# Designing a minibinder against Catenovulum ZapC

The target was the cell division protein ZapC from Catenovulum.

Target sequence: MLQAKADWYWFYDLESHTLRLNMTEFTFVTACKASKLLPNAKQTQSFNVADNQSYCEFYAVIEEQLGLSEAACVQIALNAVAQTKFVRPEQPKSWYFVPQKHAHKRTMFEQVVLLQSQYASAEFLILEENKDCANLMLLSKSLQLDERKIMKQFECIKVLQDRISSLPKSTITRGKYQA

Starting binder sequence: MKTFRISYDDSKPPPDFSGAPPRVRSLLERMADRARALGLDARLEVAVPDEDVEELERYARRSEALRAVRLS

Every structure here was modelled, and every binding outcome is a prediction from those models rather than a measurement.

## The binder's helix and loops

The predicted affinity of the D33R variant, set against the starting design, came out far behind. D33, on the binder's first helix, had no steady contact with the target, yet with arginine there the binder could not be placed reliably. The swap reversed a charge, but the contacts did not explain the loss.

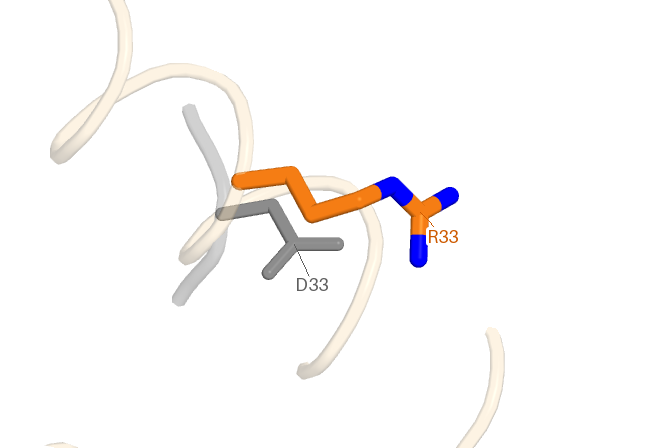
D33R laid onto the earlier pose, with the old side chain gray and the new one orange; target residues, blue in these close-ups, are too distant to be drawn here. Only one of the repeated predictions is pictured each time, with dashes for its possible hydrogen bonds; the text counts only contacts that most of the models share.

The A37N variant's modelled affinity decreased sharply. A37, a turn further along the helix, had only grazed target L2, A71 and V74, and the variant had no trustworthy pose. Asparagine is larger, more polar and less suited to a helix, so it may have been a poor fit beside these nonpolar residues.

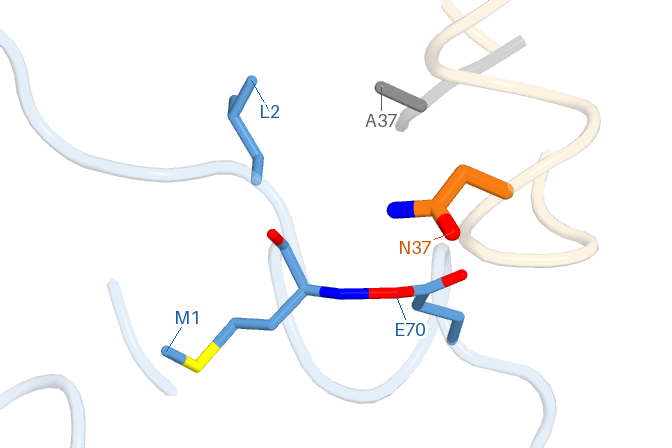
A37N laid onto the earlier pose, with target M1, L2 and E70.

With R43V, the binder was predicted to hold the target far less avidly. R43, in the loop after the helix, had rested against target F28, V29 and A31 and shared a backbone hydrogen bond with V29. Valine left the binding mode uncertain, perhaps because a side chain that branches so near the backbone disturbed that pairing.

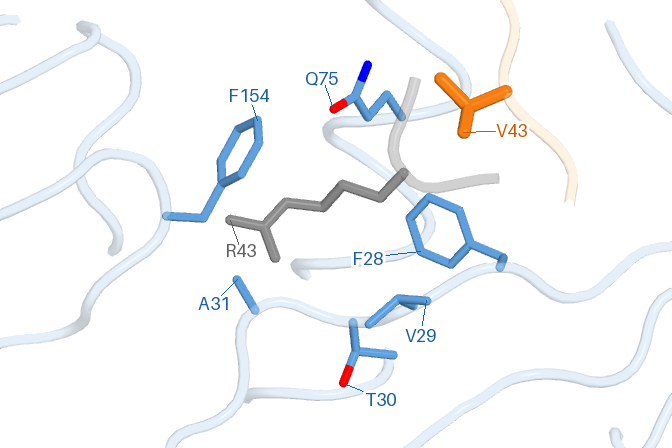
R43V laid onto the earlier pose, with target F28, V29, T30, A31, Q75 and F154.

Against the starting design, D10G came out far behind in computed affinity. D10 sat in another binder loop and made no lasting target contact, and the variant found no convincing placement. Glycine may have loosened the binder's own structure, though nothing at the interface accounted for the result.

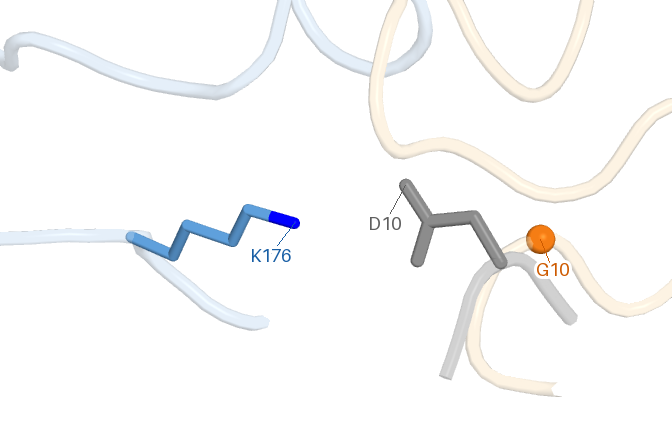
D10G laid onto the earlier pose, with target K176.

## The loop facing target Q75

The D41Y variant's predicted affinity increased, and it became the working design. Binder D41 had formed a salt bridge with target K141, whereas the tyrosine lay against target Q178. Nearby, binder A42 settled against target Q75 and took over the backbone hydrogen bond that binder L38 had made to it. The ring's broad surface and the adjusted loop apparently outweighed the lost charge pair.

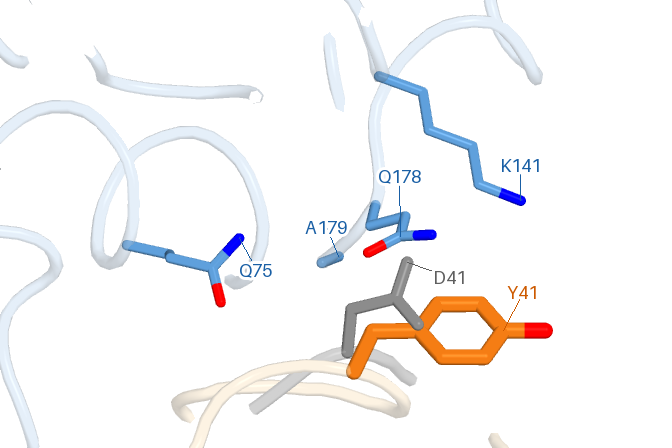
D41Y with target Q75, K141, Q178 and A179.

With R43L added, the binder was expected to bind far less avidly. In the working design, R43 still touched target V29 and paired with its backbone, but it also sat close to the like charge of target R20. Leucine removed that charge, yet no dependable pose emerged. As with valine, a purely nonpolar side chain seemed unsuited to the site.

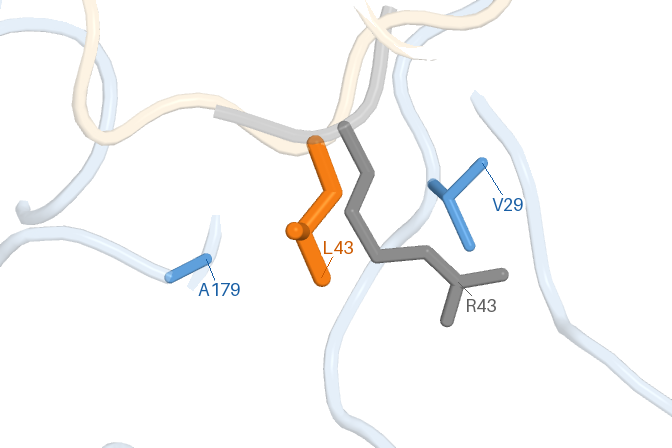
R43L with target V29 and A179.

The modelled affinity of A42Y fell far behind that of the working design. Binder A42 had been tucked against target Q75, hydrogen bonding to it through the backbone. With tyrosine, the complex could not be modelled with confidence, plausibly because the ring needed more room than this stretch of loop allowed.

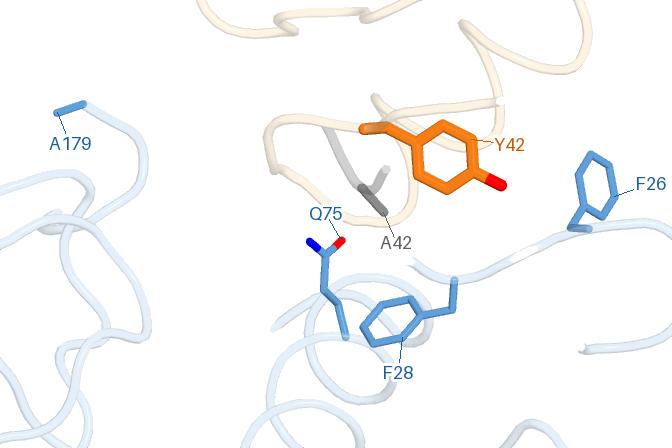
A42Y with target F26, F28, Q75 and A179.

The Y41E variant's computed affinity dropped steeply. The swap removed the binder ring that lay against target Q178, and the pose became uncertain. Glutamate restored the original negative charge, but its longer reach may have kept it from substituting for aspartate, and it had none of tyrosine's flat surface.

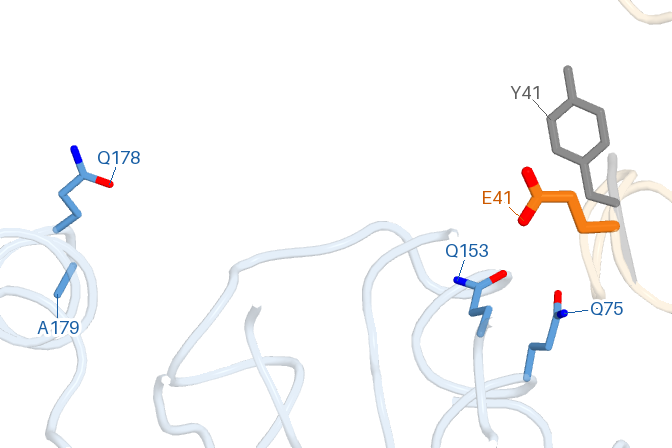
Y41E with target Q75, Q153, Q178 and A179.

With G39V, the binder was predicted to bind much more weakly. G39, where the binder's helix gave way to the loop, had just brushed target A71, and the variant had no reliable placement. Glycine at the end of a helix often adopts backbone angles that valine tolerates poorly, so the swap may have distorted the turn.

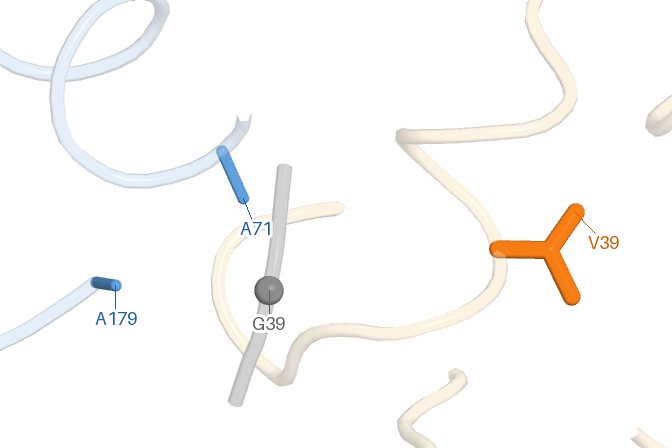
G39V laid onto the earlier pose, with target A71 and A179.

The predicted affinity of R43N came out ahead, making it the new working design. Asparagine kept the backbone pairing with target V29 and ended the like-charge encounter with target R20. It also nestled against target F28 and added hydrogen bonds to the V29 backbone and to target Q75.

Binder A42 lost its hold on Q75, but binder Y41 now spread onto target Q75 and F154 and hydrogen bonded to the backbone of target Y177. Since valine and leucine had also removed the charge, the gain more likely came from a short amide meeting its polar partners, together with the better seating of Y41.

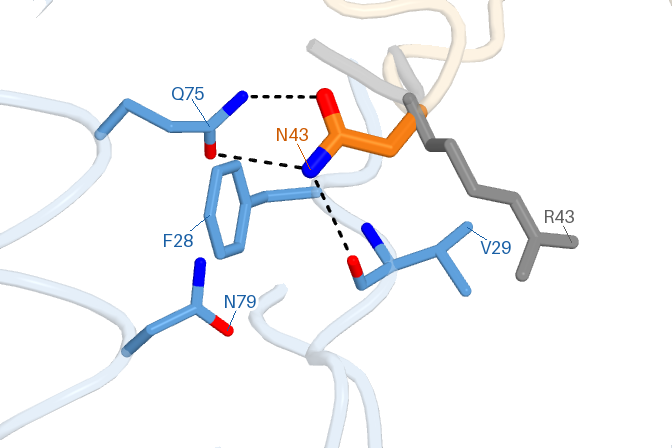
R43N with target F28, V29, Q75 and N79.

## Helix and loop, from target F26 to A179

The R34H variant's modelled affinity decreased greatly. R34, on the binder's helix, had lain against target L2 and F26 and hydrogen bonded to the backbone of target M23. The shorter histidine kept only F26. Binder L44 picked up target F28, but binder Y41 lost its bond to target Y177, and binder N43 lost target F28 and its bond to Q75. The damage appeared to spread from the helix into the loop.

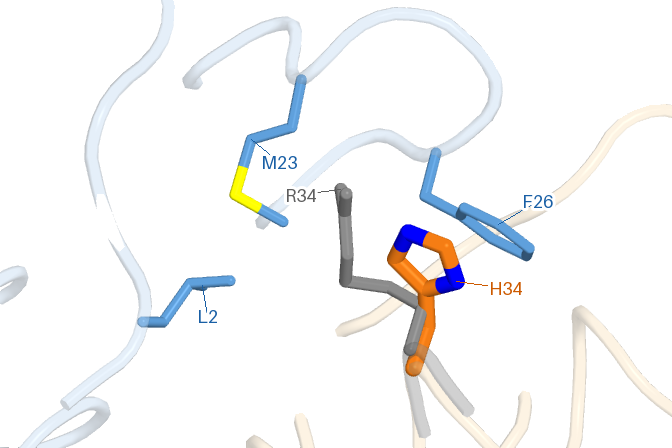
R34H with target L2, M23 and F26.

With N43Q, the binder was expected to grip the target far less avidly. Glutamine offered the same amide one carbon further out, yet the fit of binder N43 against target F28, V29 and Q75 gave way to an uncertain pose. Those hydrogen bonds probably depended on asparagine's exact length.

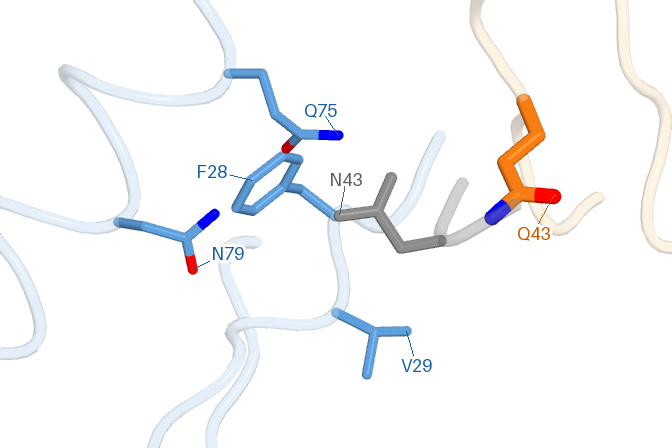
N43Q laid onto the earlier pose, with target F28, V29, Q75 and N79.

Set against the working design, Y41T came out far behind in predicted affinity. By now binder Y41 touched target Q75, F154, Y177, Q178 and A179, besides bonding to the Y177 backbone. No credible pose was found with threonine, which kept a hydroxyl but was presumably too small to span that patch.

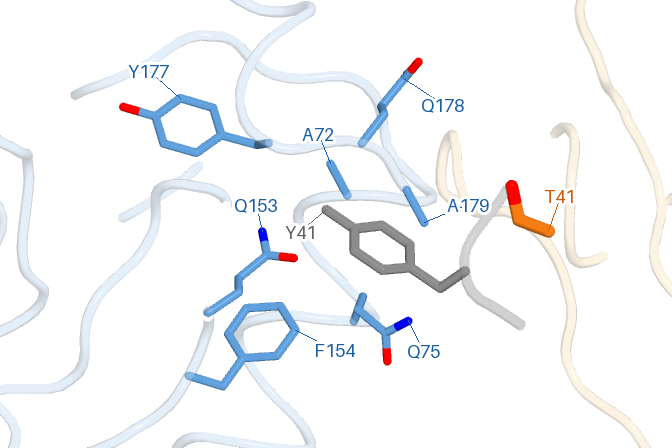
Y41T laid onto the earlier pose, with target Q75, F154, Y177, Q178 and A179 among the residues drawn.

The A37G variant's computed affinity fell by a wide margin. Binder A37 had been in light contact with target A71 and V74, and glycine only skimmed A71. Binder R34 also lost its bond to the target M23 backbone, and binder L38 came away from target F28. Glycine, like asparagine, favors a helix less than alanine does, so the position may have mattered mainly for keeping its neighbors in place.

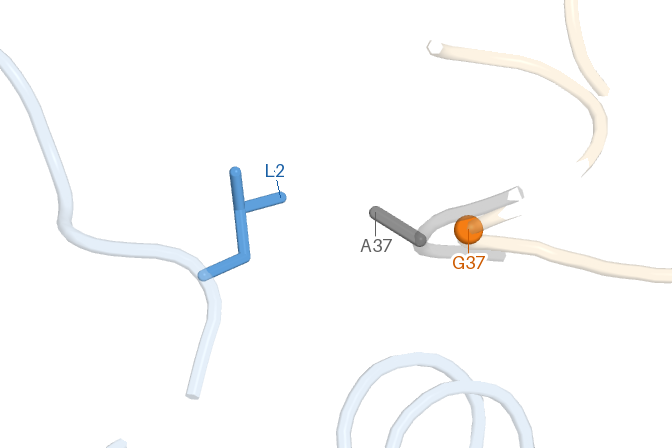
A37G with target L2.

With L40S, the binder was predicted to bind more avidly, and this variant became the working design. In the binder's loop, leucine and serine alike made only glancing contact with target Q178 and A179, so the contacts did not explain the gain. A small polar residue may simply have suited a position where leucine had little to bury itself against.

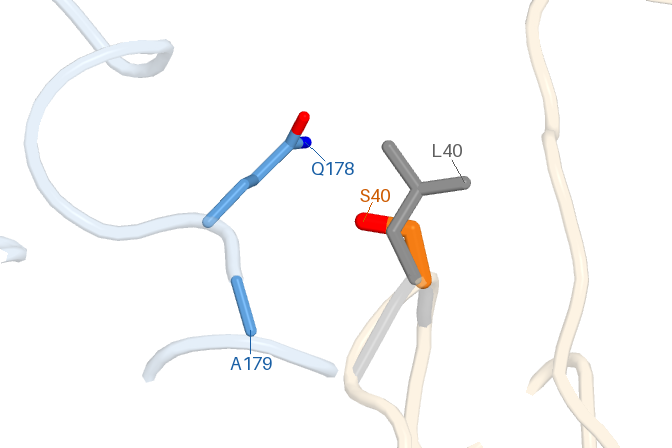
L40S with target Q178 and A179.

## Helix and strand around target F26

The modelled affinity of R34N came out far behind the working design's. Binder R34 had again been touching target L2 and F26 and bonding to the M23 backbone, while the variant could not be positioned with any certainty. Asparagine can donate hydrogen bonds, but it probably lacked the length to do either job.

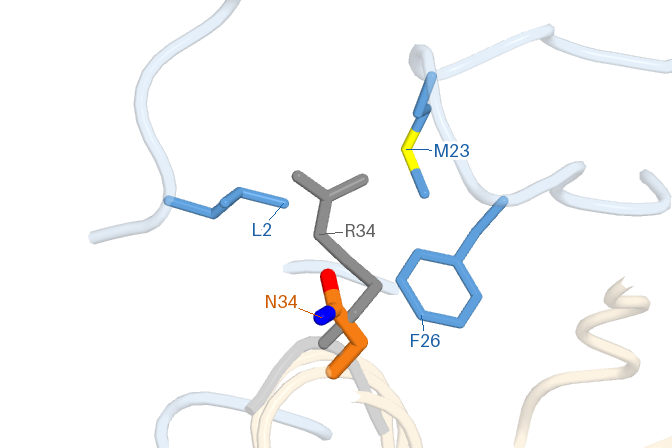
R34N with target L2, M23 and F26.

The E45K variant's predicted affinity decreased markedly. E45, on the binder's second strand, had formed a salt bridge with target R20, paired backbones with target T27 and leaned on target V29. Lysine left no well-supported pose. Turning attraction to R20 into repulsion likely unsettled the strand pairing as well.

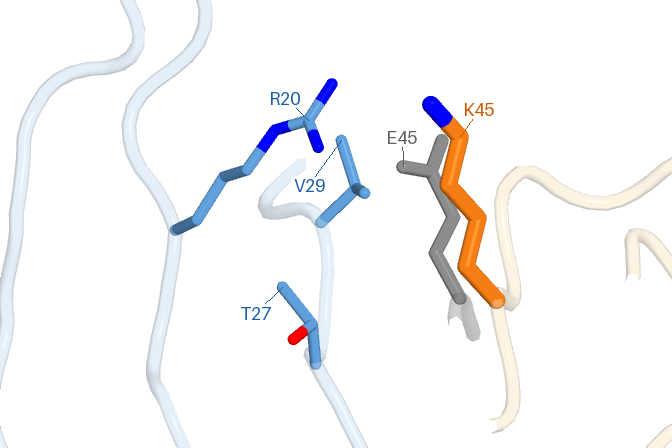
E45K with target R20, T27 and V29.

With R34Y, the binder was expected to bind less avidly, though the drop was smaller than with histidine or asparagine. Tyrosine lay against target L2, M23 and F26 but lacked arginine's hydrogen bond to the M23 backbone. Binder S40 gained a bond to the target A179 backbone and binder L44 met F26, while binder N43 lost its packing against target V29. A large ring seemed able to replace arginine's surface contact, but not its polar tip.

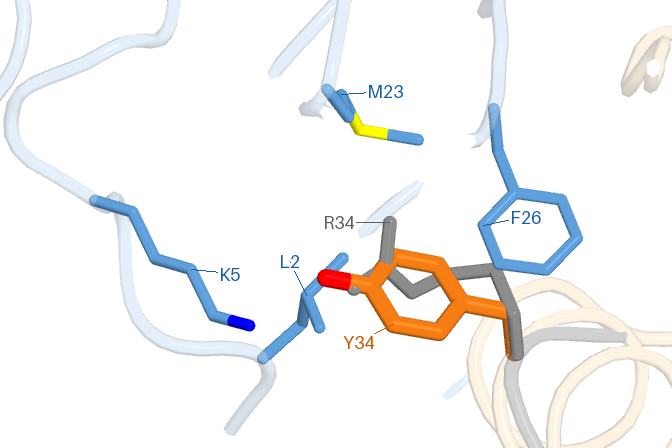
R34Y with target L2, K5, M23 and F26.

## What ZapC wants from a binder

The best design carried L40S, D41Y and R43N, all in one loop. Its modelled interface was confident, and its predicted affinity was far better than the starting design's.

Final binder sequence: MKTFRISYDDSKPPPDFSGAPPRVRSLLERMADRARALGSYANLEVAVPDEDVEELERYARRSEALRAVRLS

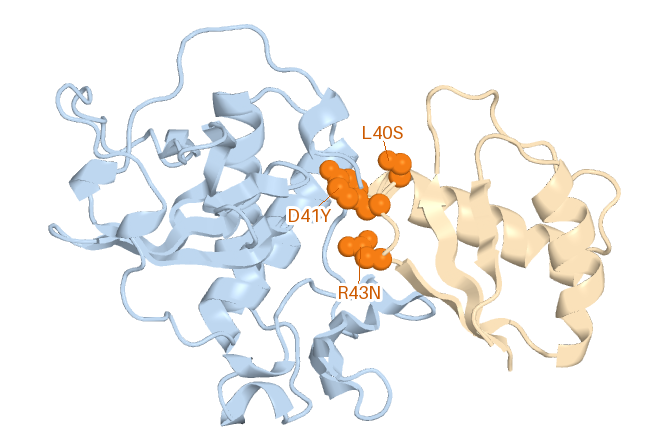
The final complex, with the target pale blue, the binder pale orange and the side chains that differ from the start as orange spheres.

The predictions favored a binder that surrounded target F26 with I6, M31, R34 and V46, set L38 against target F28 and V74, and paired R30 with target E25. Of these binder positions only 34 was varied, and it did best with arginine, which could both cover nonpolar surface and reach the target M23 backbone.

In the binder's loop, the models preferred tyrosine at 41 for the patch formed by target Q75, F154 and Y177 to A179. At 43 they preferred asparagine, sized to hydrogen bond with target V29 and Q75, and at 40 serine over leucine. On the strand, they favored keeping acidic E45 opposite target R20, along with its backbone pairing to target T27.

The predictions argued against larger side chains at binder positions 37, 39 and 42, glycine at 37, shorter residues at 34 and a positive charge at 45. They also disfavored glutamate or threonine at 41 and valine, leucine or even glutamine at 43. Binder D10 and D33 were best left alone too, since a position without steady target contacts was not necessarily free to change.